# Nanobody designs against a DUF3783 domain-containing protein

The target was a DUF3783 domain-containing protein from Lachnospiraceae.

Target sequence: MEKKILYIHRKDVDKVNKVRGVAIIRKIRLLSAPEEEILSLPEDAELLKFIGFSPKEVGEFLTDLKKLGIRVDLKCMETEHNRDWSLLQLYKELEEEHQYMTARRQEQQNEENPS

Starting nanobody, numbered sequentially: QVQLVESGGGLVQAGGSLRLSCAASGNIADFRFVGWYRQTPGSQRELVATIGIRAGNFAGNTNYVDSVKGRFTISGDNAKNTVYLQMSSLKPEDTAVYYCNLLRTLFPISGNYYYWGQGTQVTVSS

Structure prediction before any mutation:
Amino acid sequence: MEKKILYIHRKDVDKVNKVRGVAIIRKIRLLSAPEEEILSLPEDAELLKFIGFSPKEVGEFLTDLKKLGIRVDLKCMETEHNRDWSLLQLYKELEEEHQYMTARRQEQQNEENPS
Amino acid sequence: QVQLVESGGGLVQAGGSLRLSCAASGNIADFRFVGWYRQTPGSQRELVATIGIRAGNFAGNTNYVDSVKGRFTISGDNAKNTVYLQMSSLKPEDTAVYYCNLLRTLFPISGNYYYWGQGTQVTVSS
């Protein structure tokens, strides 16, 4: 299956260029989204979607980003669950998941460190 | 640990209806989606329909594969922790074992993020 990414950052053009550069070096196809969908996101929105990657390939890509000092909090893989979502719906679901995961880690840390 | 139990399968004539149930025992608040899948012998499981979970409630967007749009409806009962697949206008090609699953994350690098039930057989005679 052909490897593709969709990477969106509404504010940081330098970061966009660096992420796209890693994809080009690794011969990963770059997807785009319609401008009107991008404009429906918050002004500081950032997300990364992987299509057609194995877990090893995701790890290698993220390692390359880390070497450039790049971290992306809102990430997903394309699945049958999210394939037909609008970009705004995808962003909202990723943000909600990120908030959930952050809250769960804090609750587990509190439970592991009782007074 | 969450356990899933599918029920409601059986034999039905073409054009008929069935309602499948997927009862979850345990806390589902950490999961993002419930999906119904089906599988025929010798094939991989195929997606049929999905519903989102929000704060432990079945309240997300529904989605269907084209082959079942207009015929199948996915819904949830929060009080019973149960998801349903209402199937109508059944065709012989709908014959399969139907599975429900739970998915924890939009970033599922491994299969450990999916939780599967045991399945229920649906057989549609012509």

All structures and changes in binding described here were predicted by computation, not measured.

## Design 1: R32Y, R104W

Aromatics replaced the binder's Arg32 (CDR1) and Arg104 (CDR3). The starting nanobody, the initial reference, had no reliable pose from which to read contacts. Predicted affinity was lower. The variant could not be placed reliably either, leaving the loss unexplained.

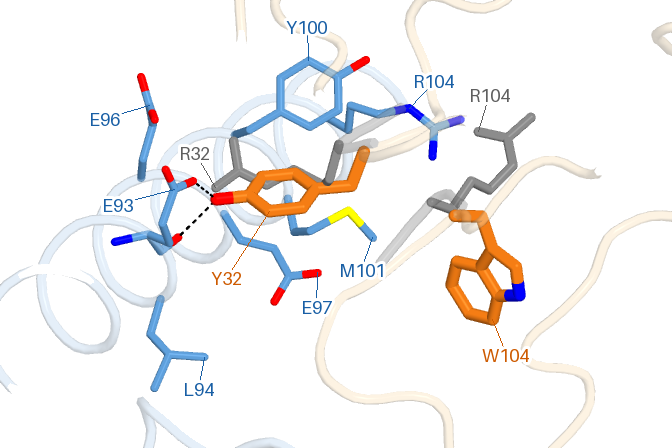
R32Y and R104W near target Glu93, Glu97 and Tyr100, with old side chains gray, new ones orange and target residues blue. Each close-up shows one of several predicted models, with close polar atoms joined by dashes; some don't hold up in repeat predictions, and the text doesn't count them.

## Design 2: G35S, F107P

The binder's Gly35 (CDR1) became serine and Phe107 (CDR3) became proline; neither had known contacts. The pair was predicted to weaken binding. The pose remained uncertain, offering no structural explanation.

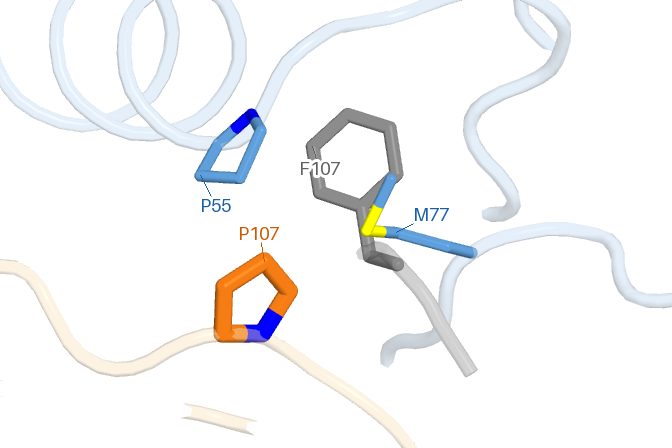
F107P near target Pro55 and Met77, with the old binder overlaid on the new pose.

## Design 3: A29M, F33Y

In CDR1 of the still unplaced binder, Ala29 became methionine and Phe33 became tyrosine. This design was expected to be a stronger binder and became the reference.

A credible pose emerged. Met29 hydrogen-bonded through its backbone to target Tyr100, while Tyr33 lay against target His81, Trp85 and Glu93. Its hydroxyl, which phenylalanine lacks, bonded to Glu93 and may have helped anchor the loop.

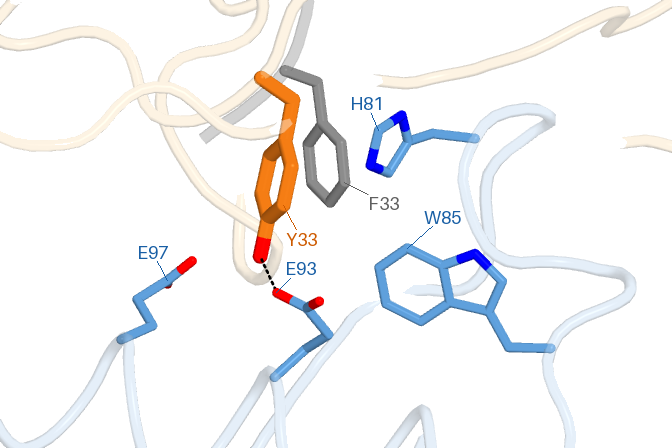
F33Y beside target His81, Trp85 and Glu93.

## Design 4: T50F, T105N

The binder's Thr50 (CDR2), resting on target His81, became phenylalanine. Thr105 (CDR3), hydrogen-bonded to target Glu97, became asparagine. Predicted affinity was far lower, and the pose became unreliable. The ring may have crowded His81, though either change could have been responsible.

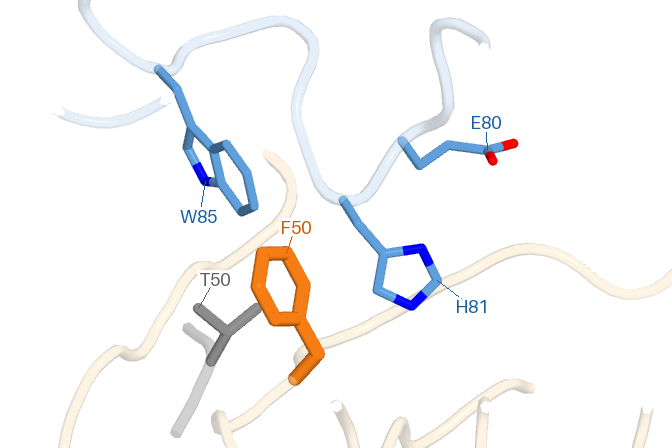
T50F near target Glu80, His81 and Trp85.

## Design 5: L103G, Y114N

In CDR3, glycine replaced Leu103, which touched target His81, and asparagine replaced Tyr114, which hydrogen-bonded to target Thr79. The changes were predicted to impair binding severely. No dependable pose remained, perhaps because the smaller residues left this patch unsupported.

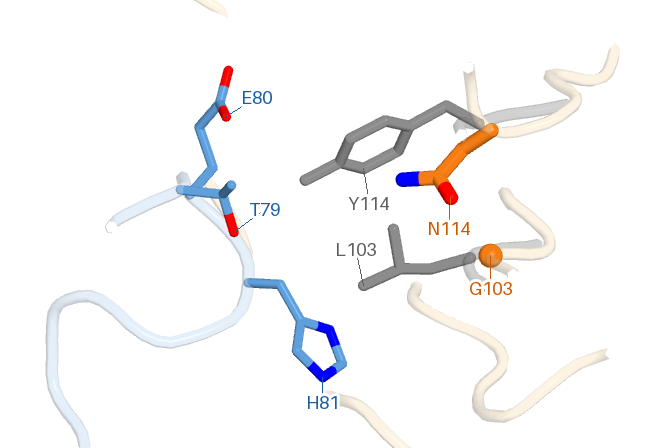
Y114N and L103G near target Thr79 and His81, with the variant overlaid on the earlier pose.

## Design 6: R32W, T105L, P108Y

The binder's Arg32, salt-bridged to target Glu97 and touching Tyr100, became tryptophan. Thr105, bonded to the same glutamate, became leucine, and Pro108, against target Met77, became tyrosine. The combination was predicted to strengthen binding and became the reference.

The pose shifted. Trp32 covered target Glu96, Glu97 and Tyr100 and hydrogen-bonded to Glu93. Leu105 nestled among target residues including Trp85, Leu90 and Leu94, its backbone bonding to Glu97, while Tyr108 only grazed target Met101. The binder's Leu106 also gained contact with target Leu74 and His98. Greater hydrophobic burial plausibly outweighed the lost salt bridge.

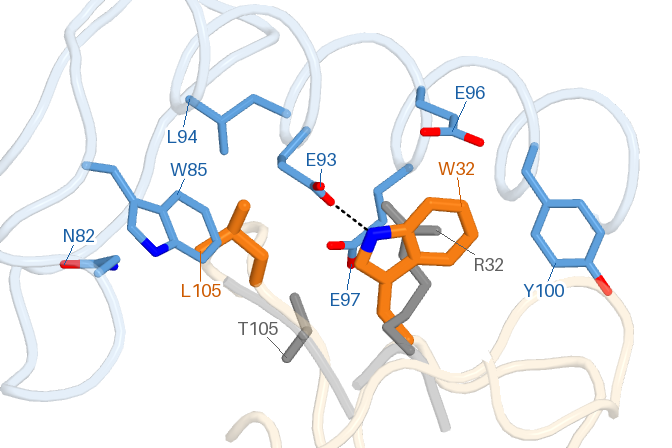
R32W and T105L among target Trp85, Leu94, Glu97 and Tyr100.

## Design 7: T50N, R104Y

The binder's Thr50, against target His81, became asparagine, and its Arg104, close to the like-charged target Arg105, became tyrosine. The result was expected to be a much weaker binder. It could not be placed with confidence, so any relief of repulsion was apparently outweighed, perhaps by losing threonine's fit at His81.

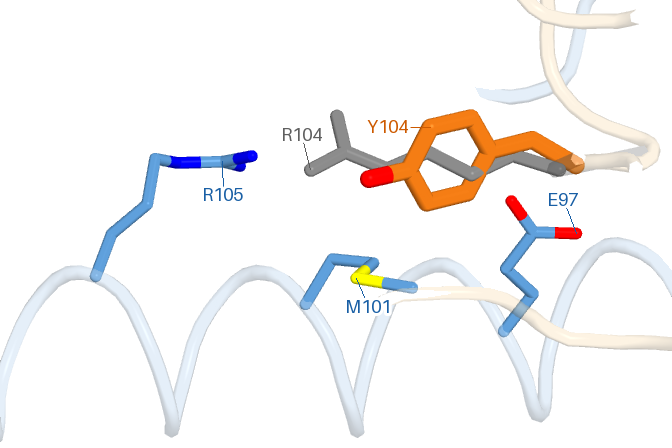
R104Y near target Glu97, Met101 and Arg105.

## Design 8: A55N, Y113L

The binder's Ala55 (CDR2), which brushed target Tyr100, became asparagine. Tyr113 (CDR3), without a persistent target contact, became leucine. Predicted affinity was higher, and both changes were kept. Contacts at these positions stayed the same and did not explain the gain.

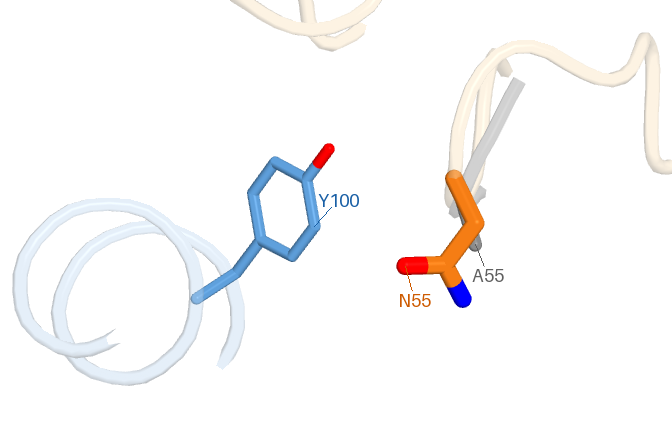
A55N beside target Tyr100.

## Design 9: N55K, L103F

Lysine replaced the binder's Asn55, at the edge of target Tyr100, and phenylalanine replaced Leu103, which no longer contacted the target consistently. The pair was predicted to improve binding and was carried forward. Lys55 lay against Tyr100 and Phe103 against target His81, suggesting that the larger side chains reached rings their predecessors had mostly missed.

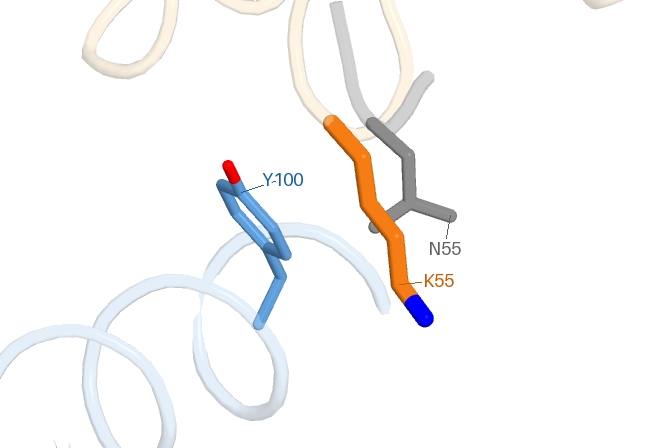
N55K beside target Tyr100.

## Design 10: L106S, Y114F

The binder's Leu106, seated among target Leu74, Leu94, Glu97 and His98, became serine. Tyr114, now without a lasting contact, became phenylalanine. Predicted affinity was much lower, and the reference stood.

Ser106 kept the backbone bond to Glu97 and added another hydrogen bond, but lost leucine's packing. The neighboring Phe107 and Tyr108 also lost contacts, while Phe114 made none. Emptying a largely hydrophobic pocket was the likely cost.

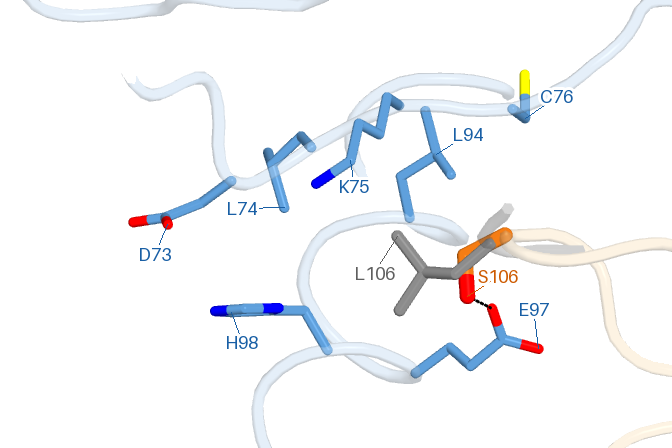
L106S among target Leu74, Leu94, Glu97 and His98.

## Design 11: Y33N, F107W

The binder's Tyr33, which touched target His81 and bonded to Glu93, became asparagine. Phe107, lying on target Pro55, Val58, Leu62, Lys75 and Met77, became tryptophan. These changes were predicted to weaken binding greatly.

Trp107 retained the same partners, including a backbone bond to Lys75. Asn33 lost hold of the target, and the binder's Leu47 and Thr50 parted from target Glu80 and His81. This pointed to tyrosine's removal as the likelier cause.

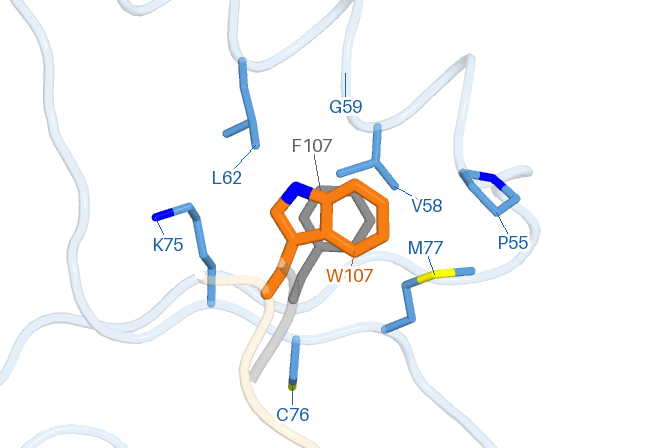
F107W near target Pro55, Val58, Leu62 and Met77.

## Design 12: W32R, F103G

The binder's Trp32, spanning target Glu96, Glu97 and Tyr100, reverted to arginine, and Phe103, against target His81, became glycine. This was expected to be a weaker binder. Arg32 formed a salt bridge with Glu96 but left Tyr100, Gly103 lost His81, and Tyr33 no longer bonded to target Glu93. Charge pairing apparently could not compensate for the missing rings.

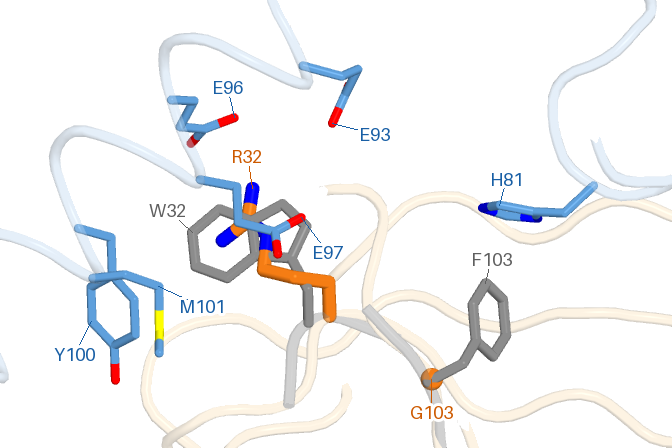
W32R and F103G near target His81, Glu96 and Tyr100.

## Design 13: M29I, D30E, L105F, Y108F

The binder's Met29 and Asp30, both engaging target Arg104, became isoleucine and glutamate. Leu105, enclosed near target Trp85 and Leu94, and Tyr108, bonded to target Glu97, both became phenylalanine. Predicted affinity was far lower, with no trustworthy pose. Crowding at position 105 or loss of the tyrosine hydroxyl may have contributed, but neither was isolated.

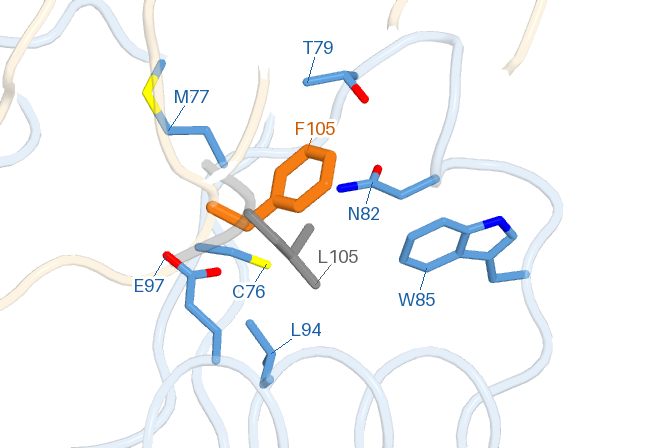
L105F near target Asn82, Trp85 and Leu94.

## Design 14: V34M, F107L, I109P, S110D

The binder's Phe107, on the patch around target Val58 and Met77, became leucine. Val34, Ile109 and Ser110, none in sustained target contact, became methionine, proline and aspartate. The set was predicted to strengthen binding and became the reference.

Leu107 kept its backbone bond to target Lys75 and settled against the strand residues Phe50, Lys75, Cys76 and Met77. Tyr108 gained contact with target Met101, while the other new residues remained uninvolved. Leucine may have fitted the strands better, or proline may have stiffened CDR3.

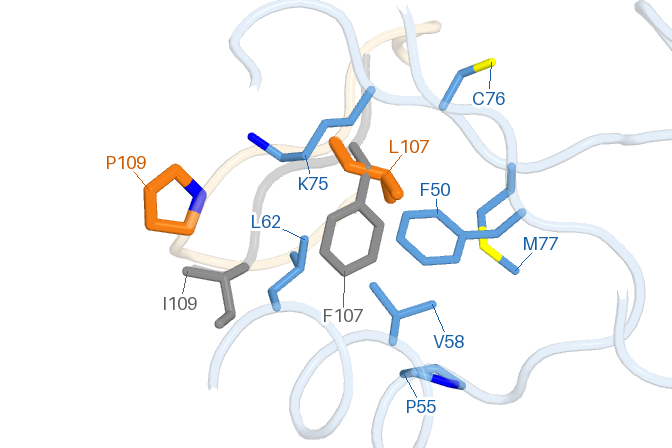
F107L and I109P near target Phe50, Lys75, Cys76 and Met77.

## Design 15: R104K, L105T, L106I, Y114Q

In CDR3, Arg104, grazing target Glu97 and Met101, became lysine, and Tyr114, grazing target Thr79, became glutamine. Leu105, against target Trp85 and Glu93, became threonine, and Leu106, in the target's Leu74 pocket, became isoleucine. The changes were predicted to impair binding sharply.

Lys104 and Ile106 kept their predecessors' partners, and Thr105 and Gln114 added hydrogen bonds to target Glu97 and His81. However, the binder's Asp30 lost its salt bridge and Leu47 its bond to target Glu80. The β-branched replacements may have shifted the fit.

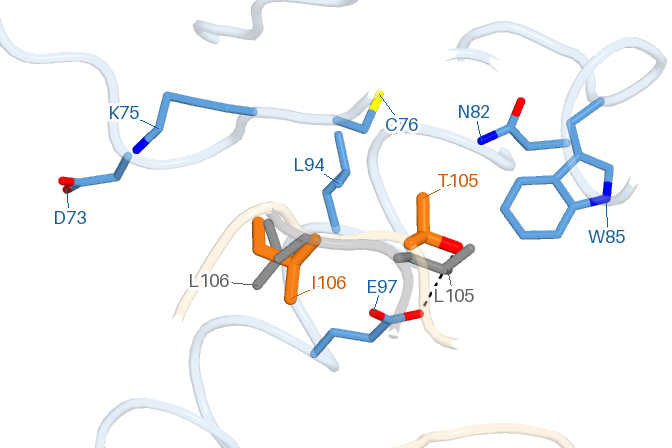
L105T and L106I near target Trp85, Leu94 and Glu97.

## Design 16: Y108M, Y114D

The binder's Tyr108, bonded to target Glu97 and resting on Met101, became methionine. Tyr114, marginally touching target Thr79, became aspartate. The design was expected to be a far weaker binder.

Met108 only skimmed target Met101 and Arg105. Asp114 bonded to target His81 but sat near the like-charged Glu80, which the binder's Leu47 released. Both the lost Glu97 bond and the repulsion probably contributed.

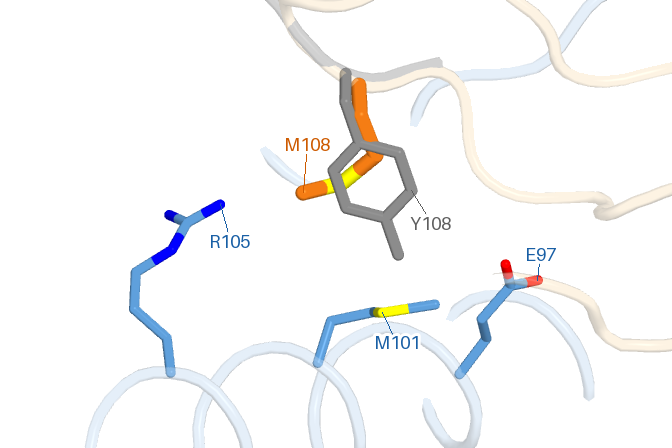
Y108M near target Glu97, Met101 and Arg105.

## Best design and what the predictions favored

Design 14 was best overall, with a confident interface and much higher predicted affinity than the start.

Final sequence: QVQLVESGGGLVQAGGSLRLSCAASGNIMDFWYMGWYRQTPGSQRELVATIGIRKGNFAGNTNYVDSVKGRFTISGDNAKNTVYLQMSSLKPEDTAVYYCNLFRLLLYPDGNLYYWGQGTQVTVSS

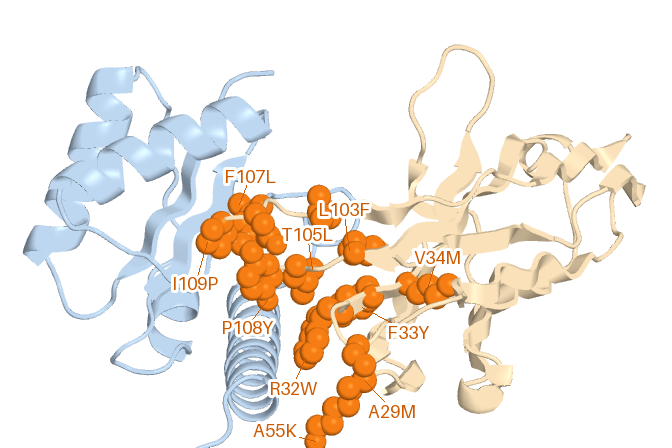
The final complex, target pale blue and binder pale orange, with side chains differing from the start as orange spheres.

Because changes came in groups, single-position preferences remained inferences. The predictions favored leucines at binder positions 105 to 107, filling hydrophobic sites around target Trp85, Leu74/Leu94 and Phe50/Met77, with backbone bonds to Glu97 and Lys75.

They also favored aromatics that could hydrogen-bond to the target's acidic helix: Trp32 and Tyr33 to Glu93, and Tyr108 to Glu97. Compact Thr50 and aromatic Phe103 suited target His81, and long Lys55 suited target Tyr100. Salt bridges joined the binder's Asp30 to target Arg104, and its Arg54 to target Glu93 and Glu96.

The predictions disfavored trading packed side chains for small polar ones or glycine, and placing more negative charge near target Glu80. Every design replacing the binder's Thr50, Arg104 or Tyr114 fared worse, though always alongside other changes.